Target, a protein from metagenomes containing a dATP/dGTP diphosphohydrolase N-terminal domain: MDEYDTLDSGDREQWESGMKRDVTEGKTLWHLVSSGPMLKRWAELMTRGAVKYGEDNWLHADSEEEYDRFRSSAYRHFMQWYYGLNPEEDHAAGVIFNLDGAEYVRERLNNE

Starting design, a 77-residue minibinder: DELDLDDPFLDSGAGYPGFSPRDLIEFLRQLREKIEADPDDEALTANLRAIIRHEIDYARRAYGPRVEKYLRRFENV

The predicted pose of the binder on its target:
Amino acid sequence: MDEYDTLDSGDREQWESGMKRDVTEGKTLWHLVSSGPMLKRWAELMTRGAVKYGEDNWLHADSEEEYDRFRSSAYRHFMQWYYGLNPEEDHAAGVIFNLDGAEYVRERLNNE
Amino acid sequence: DELDLDDPFLDSGAGYPGFSPRDLIEFLRQLREKIEADPDDEALTANLRAIIRHEIDYARRAYGPRVEKYLRRFENV
């Protein structure tokens, strides 16, 4: 801080021209994801899947059918989570895994 | 017909968590059980019935005619 201990930057456009730019502007702040519980729980779910199906089995998905199945599985996990169904399973992690899988396949289908 | 819970069809599509017909059938059972537990909550039960119908339609498209014998118990919920 250049002698001022102010937290309000919204009214100081002239002051912004004389201040150092925020070094995080435009950069992805990966540590924000690790602050919550879900990065770990997502990894734990994928680890259990790797024991059962192999580490990279899901990376082979590349079709419209698999895209639809990832979306359907994410939908079911979301409803199970929302309504408290089968609470011993980590449905929130299941949603994340299946959304990531769906988006992975969508990118492959878009790339030809 | 008696359900064959050992039917290998129920585990088809293995290799992706949540993809199997077994996962979908268990989800339908859980929805029906929730409806039966809260029968007087009209907003909740209407929502859960709509989800059941949506999932039945999906199952028919995704798994073909072999899934039908597993869906019958949910068609009139």

The binder lays a loop and two helices against a mostly helical face of the target. Its loop, from Gly15 to Phe19, reaches the target's Asn57, Phe70, Ser73 and Phe97. Helix 1 meets the target's Arg76, Met79, Gln80 and Leu85, while helix 2 runs from the target's Tyr83 past Tyr75 to Arg69.

All structures and outcomes here are computed, and none comes from an experiment. Each mutant carries substitutions in the binder and is compared with the template, the best design so far.

## Mutant 1: K34I and Y63E

The binder's Lys34, in helix 1, packs against the target's Leu85, and its Tyr63, in helix 2, against Arg69. Is the K34I/Y63E mutant worse at binding than the template?

Prediction: Yes, far worse. No reliable bound structure emerges. Glutamate might seem a natural partner for arginine, but it gives up a broad ring, and isoleucine shortens the reach of position 34. Either could be responsible.

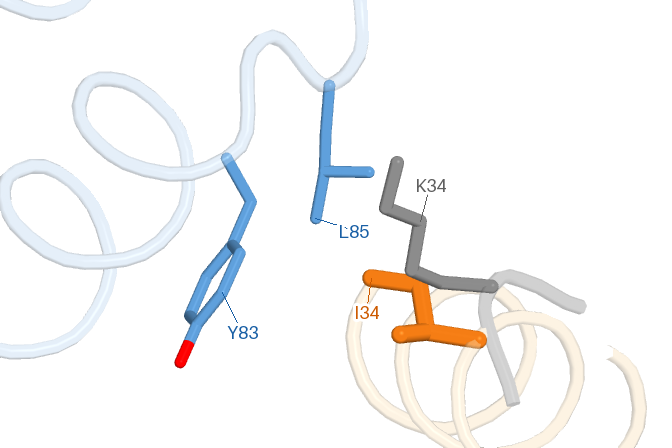
K34I near the target's Tyr83 and Leu85, with the old side chain gray, the new one orange and target residues blue. Here and below, any dashes link polar atoms that lie close in one sampled model; the discussion ignores those that don't recur across predictions.

## Mutant 2: F19D and I51E

The binder's loop residue Phe19 rests on the target's Arg69, Phe70 and Ser73, and Ile51, in helix 2, on Met79 and Tyr83. Can you tell whether F19D with I51E damages the interface?

Prediction: Binding likely holds, and the template stays. Asp19 forms salt bridges with the target's Arg69 and Arg76 and hydrogen-bonds to Ser73. Glu51 hydrogen-bonds to Tyr75 and still touches Met79. These gains may be offset by the loss of backbone hydrogen bonds from the binder's Pro17 and Gly18, and of its Leu31 packing.

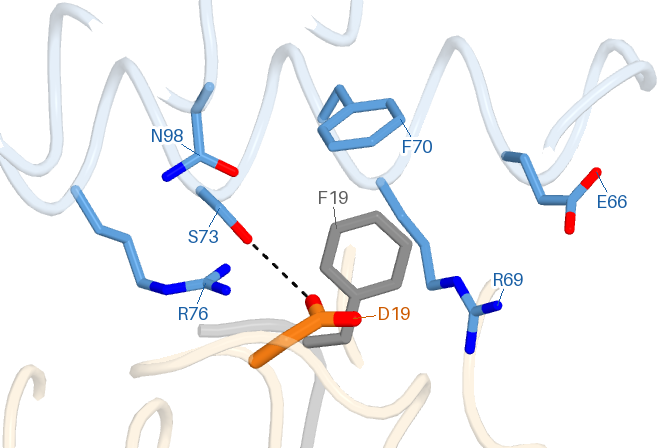
F19D among the target's Arg69, Phe70, Ser73 and Arg76.

## Mutant 3: F19Y and E55L

The binder's Phe19 lies on the target's Arg69, Phe70 and Ser73. Glu55, in helix 2, touches Tyr75 and makes a salt bridge with Arg76. If we swap in F19Y and E55L, does the binder hold on differently?

Prediction: Yes, it loses much of its hold, and its placement becomes uncertain. Leucine cannot keep the salt bridge, a plausible cause, though the added tyrosine hydroxyl may also matter.

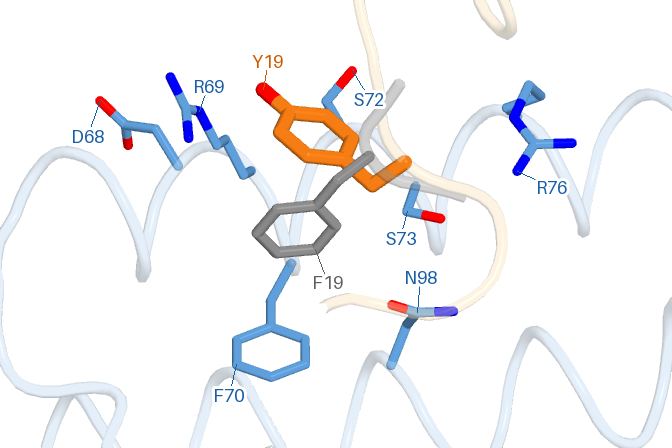
F19Y near the target's Arg69, Phe70 and Ser73.

## Mutant 4: L48I and Y58E

In the binder's helix 2, Leu48 packs against the target's Tyr83 and Tyr58 against Ser72. Does the L48I/Y58E mutant bind worse than the template?

Prediction: Yes, it is worse, with no dependable binding arrangement. Isoleucine branches close to the backbone, and glutamate replaces a ring with a charge near the target's acidic Asp68. Their effects cannot be separated.

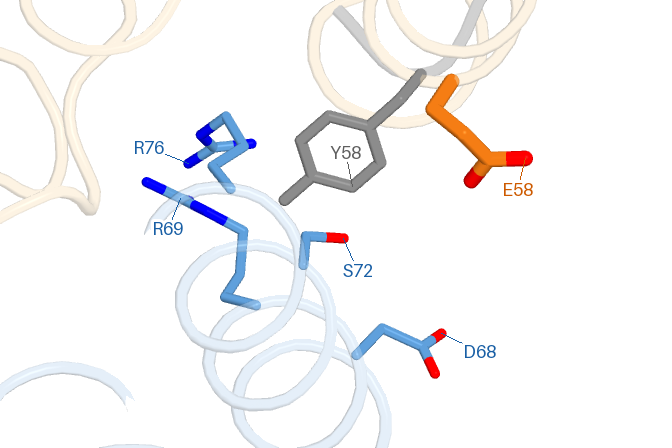
Y58E near the target's Asp68, Arg69 and Ser72.

## Mutant 5: L24W

The binder's Leu24, in helix 1, leans on the target's Arg76. Does L24W damage the interface?

Prediction: Yes, binding likely suffers, and the model cannot place the binder with confidence. Tryptophan often stacks well on arginine, but here it may be too bulky.

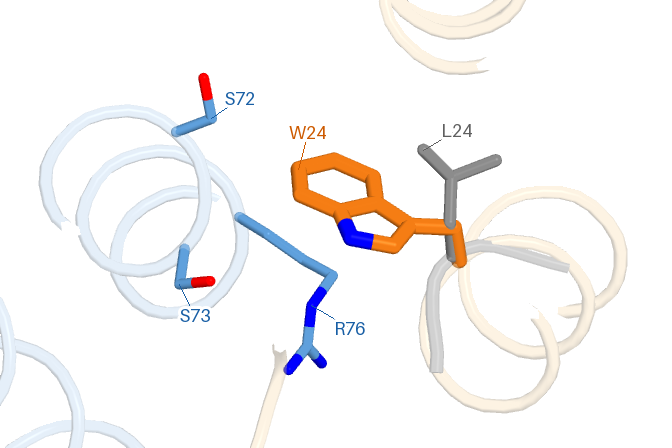
L24W beside the target's Ser72, Ser73 and Arg76.

## Mutant 6: L24K

The template keeps Leu24 against the target's Arg76. If we swap in L24K, does the binder's grip change?

Prediction: Yes, it weakens greatly, leaving no trustworthy complex. Lysine is longer than leucine and brings a positive charge next to an arginine, so crowding and repulsion are both plausible.

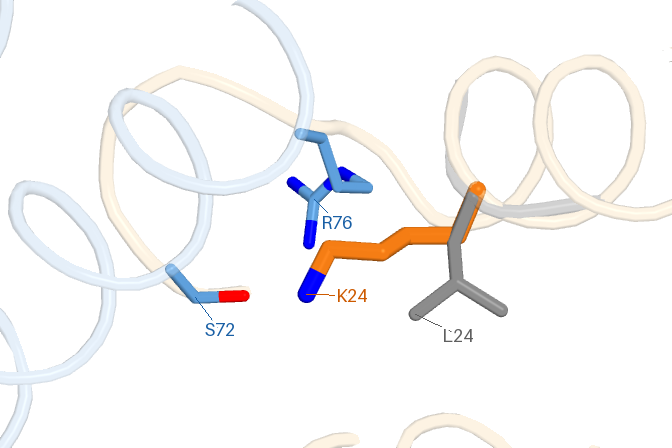
L24K, laid onto the earlier design's pose, near the target's Ser72 and Arg76.

## Mutant 7: L24F

Phenylalanine now replaces the binder's Leu24 at the same contact with the target's Arg76. Is L24F worse at binding than the template?

Prediction: Yes, far worse, again without a reliable structure. Since an uncharged ring also fares badly, space seems limited here, although size alone does not explain why tryptophan costs less.

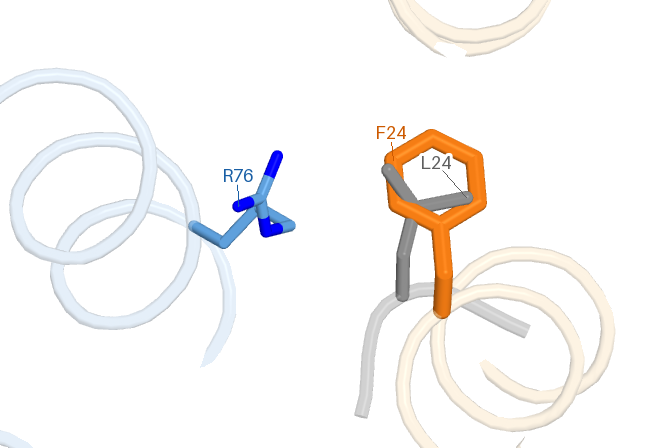
L24F next to the target's Arg76.

## Mutant 8: G15A

The backbone of the binder's loop residue Gly15 hydrogen-bonds to the target's Asn57. Can you tell whether G15A harms the interface?

Prediction: No harm; it likely benefits binding, and G15A enters the template. Ala15 keeps the same hydrogen bond, so new contacts do not explain the gain. Alanine is less flexible than glycine and may steady the loop in its bound shape.

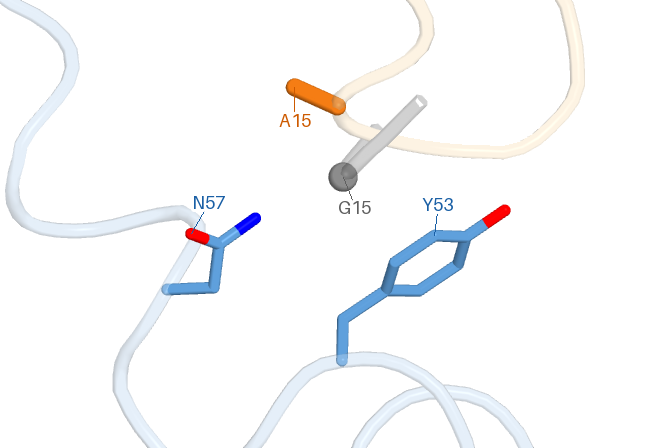
G15A near the target's Tyr53 and Asn57.

## Mutant 9: Y16D and L24V

The binder's loop residue Tyr16 packs against the target's Asn57 and Trp58, and Leu24 against Arg76. With Y16D and L24V, does the binder hold on differently?

Prediction: Not really, so the template stays. Asp16 touches the target's Phe97 instead, and Val24 still reaches Arg76. The binder's Ala62 and Tyr63 let go of Arg69. A smaller residue at 24 seems tolerable, though opposing effects could be cancelling.

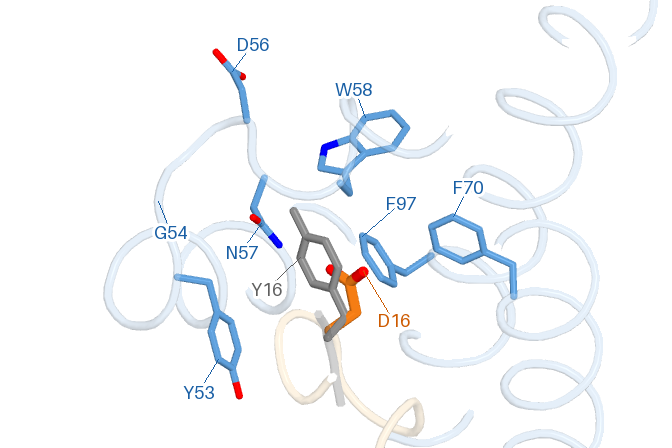
Y16D among the target's Asn57, Trp58, Phe70 and Phe97.

## Mutant 10: F27Y

The binder's Phe27, in helix 1, nestles among the target's Arg76, Met79, Gln80 and Leu85. Is F27Y a poorer binder than the template?

Prediction: Yes, it is worse. Tyr27 keeps the other contacts but loses Leu85. The binder's Ile51 also leaves the target's Tyr83, and Glu55 loses both Tyr75 and its salt bridge with Arg76. The extra hydroxyl probably fits this snug site poorly and unsettles helix 2.

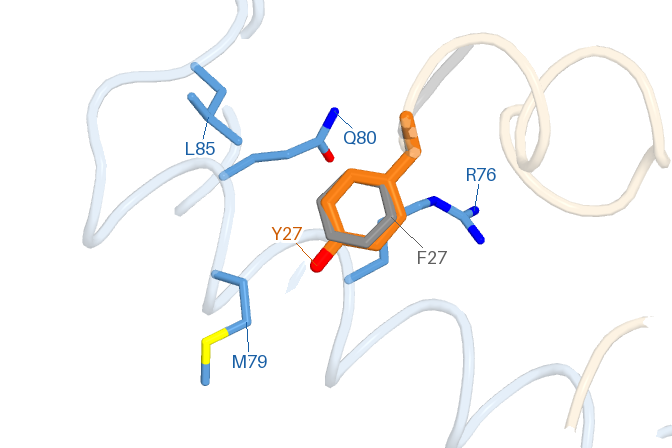
F27Y among the target's Arg76, Met79, Gln80 and Leu85.

## Mutant 11: F19Y and L24F

The binder's Phe19 now packs against the target's Arg69 and Phe70, and Leu24 against Arg76. Does F19Y with L24F damage the interface?

Prediction: Yes, binding likely suffers badly, and no convincing complex forms. L24F alone was very costly in the starting design and could account for this, leaving the effect of Tyr19 unclear.

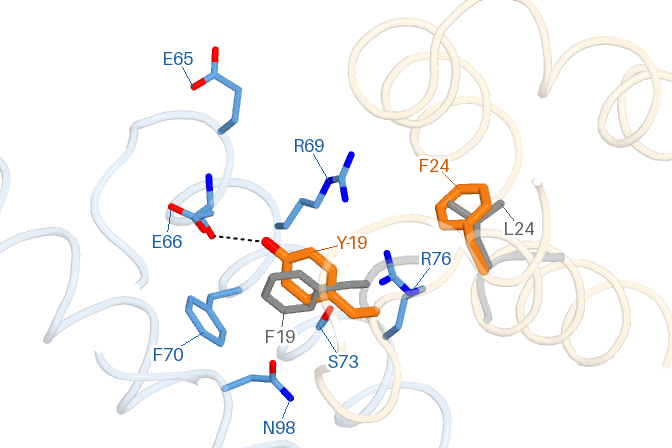
F19Y and L24F near the target's Arg69, Phe70 and Arg76.

## Mutant 12: N47H and Y63H

In the binder's helix 2, Asn47 only grazes the target's Tyr83, while Tyr63 rests on Arg69. If we swap in N47H and Y63H, does the hold change?

Prediction: Yes, it is much weaker, and the binder's position is unresolved. Histidine adds bulk at 47 and offers a smaller, more polar ring at 63. Either might be the problem.

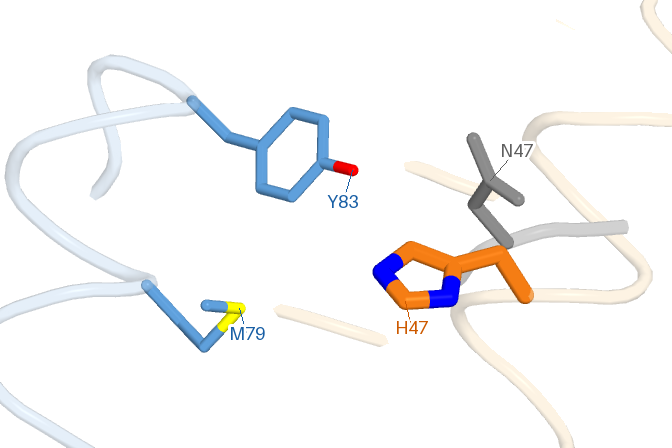
N47H near the target's Met79 and Tyr83.

## Mutant 13: F19P

The binder's Phe19 covers the target's Arg69 and Phe70. Is F19P worse at binding than the template?

Prediction: Yes, far worse, with no credible bound structure. Proline restricts the backbone and removes its amide hydrogen, which may distort the loop. It also offers arginine neither an aromatic face nor an opposite charge.

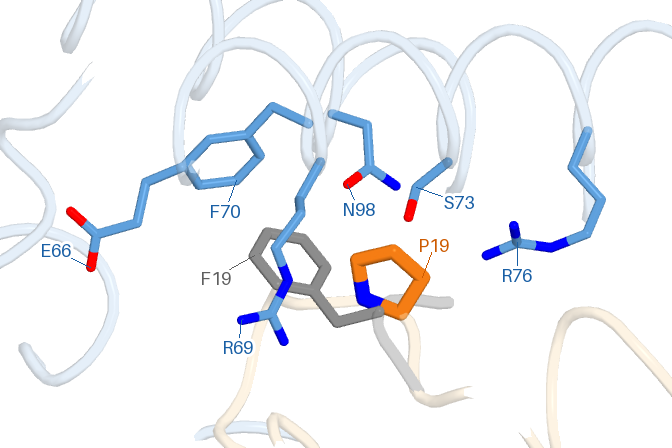
F19P near the target's Arg69, Phe70 and Ser73.

## Mutant 14: F19I and Y63E

The binder's Phe19 and Tyr63 both touch the target's Arg69, and Phe19 also meets Phe70. Can you tell whether F19I with Y63E hurts the interface?

Prediction: Yes, binding likely suffers severely, and the binder cannot be placed reliably. Arg69 loses both aromatic neighbours at once. Y63E also appeared in mutant 1, which makes it a suspect, but it has not been tested alone.

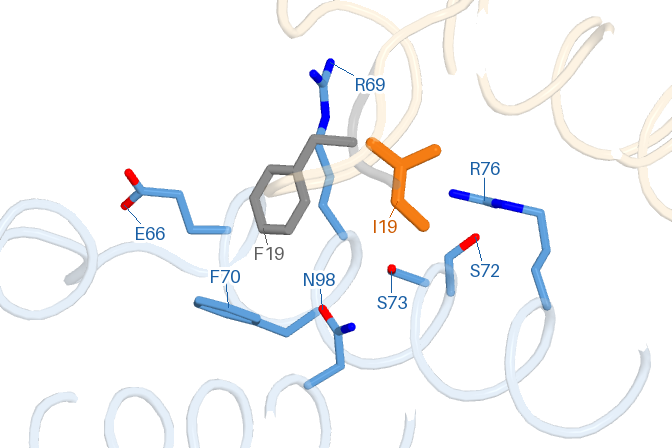
F19I, laid onto the earlier design's pose, near the target's Arg69, Phe70 and Ser73.

## Mutant 15: F19D and L24V

The binder's Phe19 sits against the target's Arg69 and Phe70, and Leu24 against Arg76. If we swap in F19D and L24V, does the binder hold on differently?

Prediction: Yes, it holds on better, and both substitutions join G15A in the template. Asp19 forms a salt bridge with the target's Arg69, Val24 stays on Arg76, and the binder's Lys34 gains contact with Tyr83. The binder's Ala62 and Tyr63 release Arg69, and Glu55 no longer packs on Arg76. Charge pairing and reduced crowding may both help, but neither substitution is isolated.

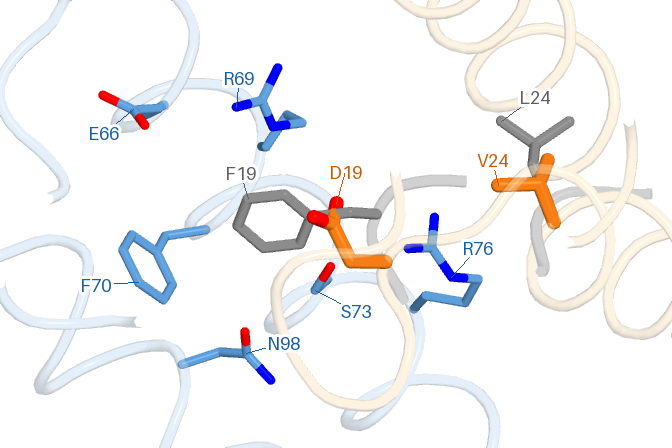
F19D and L24V near the target's Arg69, Phe70 and Arg76.

## Mutant 16: E36R

The binder's Glu36, in helix 1, has no lasting contact with the target. Does E36R bind worse than the template?

Prediction: No, it is about equivalent and is not kept. Arg36 also stays clear of the target, which probably explains why reversing the charge matters so little.

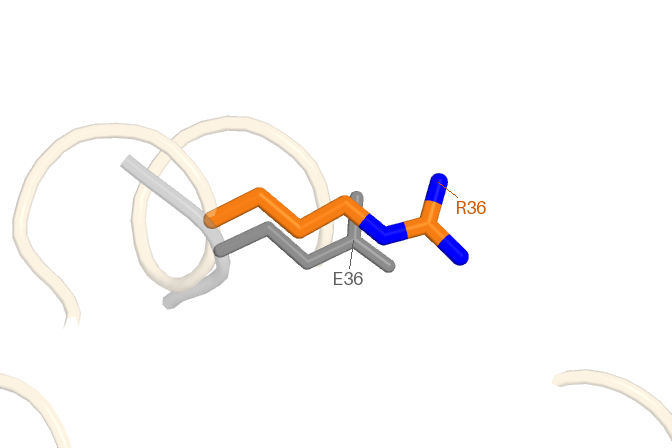
E36R, with no target residue close enough to be drawn.

## Mutant 17: S12V and N47V

The binder's loop residue Ser12 makes no consistent contact, and Asn47 just brushes the target's Tyr83. Does S12V with N47V damage the interface?

Prediction: No, it likely benefits binding, and both enter the template. Neither valine gains a contact, so the effect appears indirect. The binder's Tyr16 trades the target's Trp58 for Arg69, the Pro17 backbone hydrogen-bonds to Asn98, and Lys34 stops packing on Tyr83. The loop may be better seated, though which valine helps is unknown.

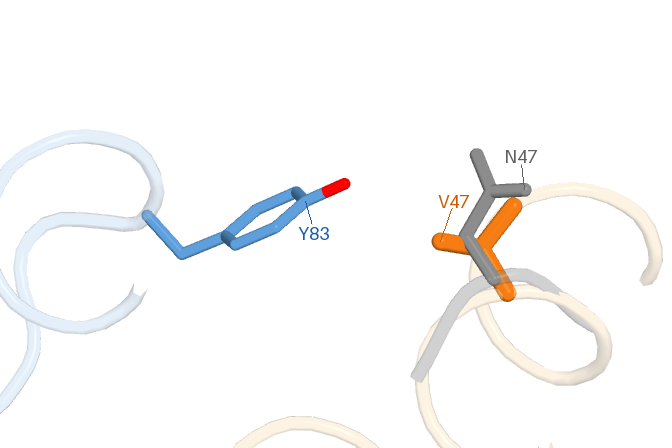
N47V beside the target's Tyr83.

## Mutant 18: K34F and L48M

The binder's Lys34 hydrogen-bonds to the backbone of the target's Tyr83 and packs against Leu85, while Leu48 rests on Tyr83. With K34F and L48M, does the binder's hold change?

Prediction: Yes, it weakens greatly, and the template stays. Phe34 packs against Tyr83 and Leu85 but cannot make the lysine's hydrogen bond, while Met48 still touches Tyr83. The binder's Tyr16 returns from Arg69 to Trp58, and Pro17 loses its bond to Asn98, though the Asp19 backbone gains one to Arg69. The added packing apparently does not repay these losses.

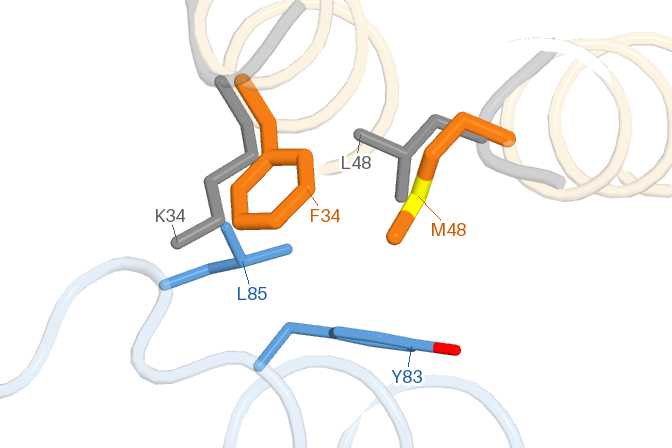
K34F and L48M near the target's Tyr83 and Leu85.

## The overall best design

Mutant 17 carries S12V, G15A, F19D, L24V and N47V. It is predicted to bind far better than the starting design, with a confidently modelled interface.

Final sequence: DELDLDDPFLDVGAAYPGDSPRDVIEFLRQLREKIEADPDDEALTAVLRAIIRHEIDYARRAYGPRVEKYLRRFENV

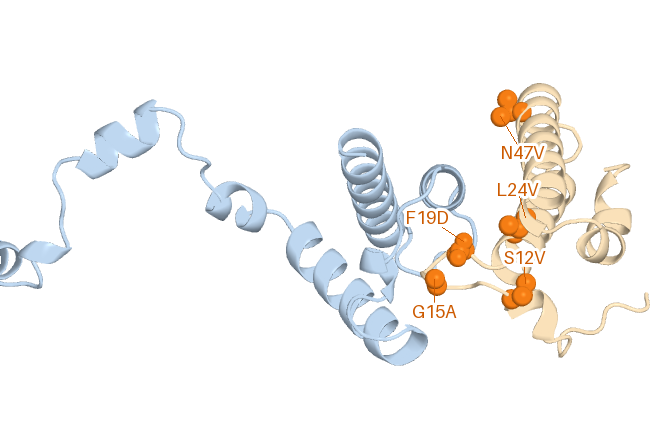
The whole final complex, with the target pale blue, the binder pale orange and side chains that differ from the start as orange spheres.

## What this target wants

The predictions favor a steady binder loop, with alanine at 15 and backbone hydrogen bonds to the target's Asn57, Arg69, Ser73, Arg76 and Asn98. The binder's Tyr16 and Pro17 pack around the target's Phe97. They also favor acidic partners for the target's arginines: Asp19 for Arg69, preferably alongside Val24, and Glu55 for Arg76.

On the binder's helices, they favor a compact aliphatic residue at 24 and phenylalanine at 27. The best model also keeps Gln30 and Lys34 for hydrogen bonds to the target's Gln80 and Tyr83 backbone. The binder's Leu31, Leu44, Leu48, Ile51, His54 and Tyr58 cover the strip from the target's Leu85 to Ser72.

The predictions argue against rings or lysine at binder position 24, tyrosine at 27 and proline at 19. Replacing Lys34, Leu48, Glu55, Tyr58 or Tyr63 also looks risky, although that evidence comes only from paired substitutions.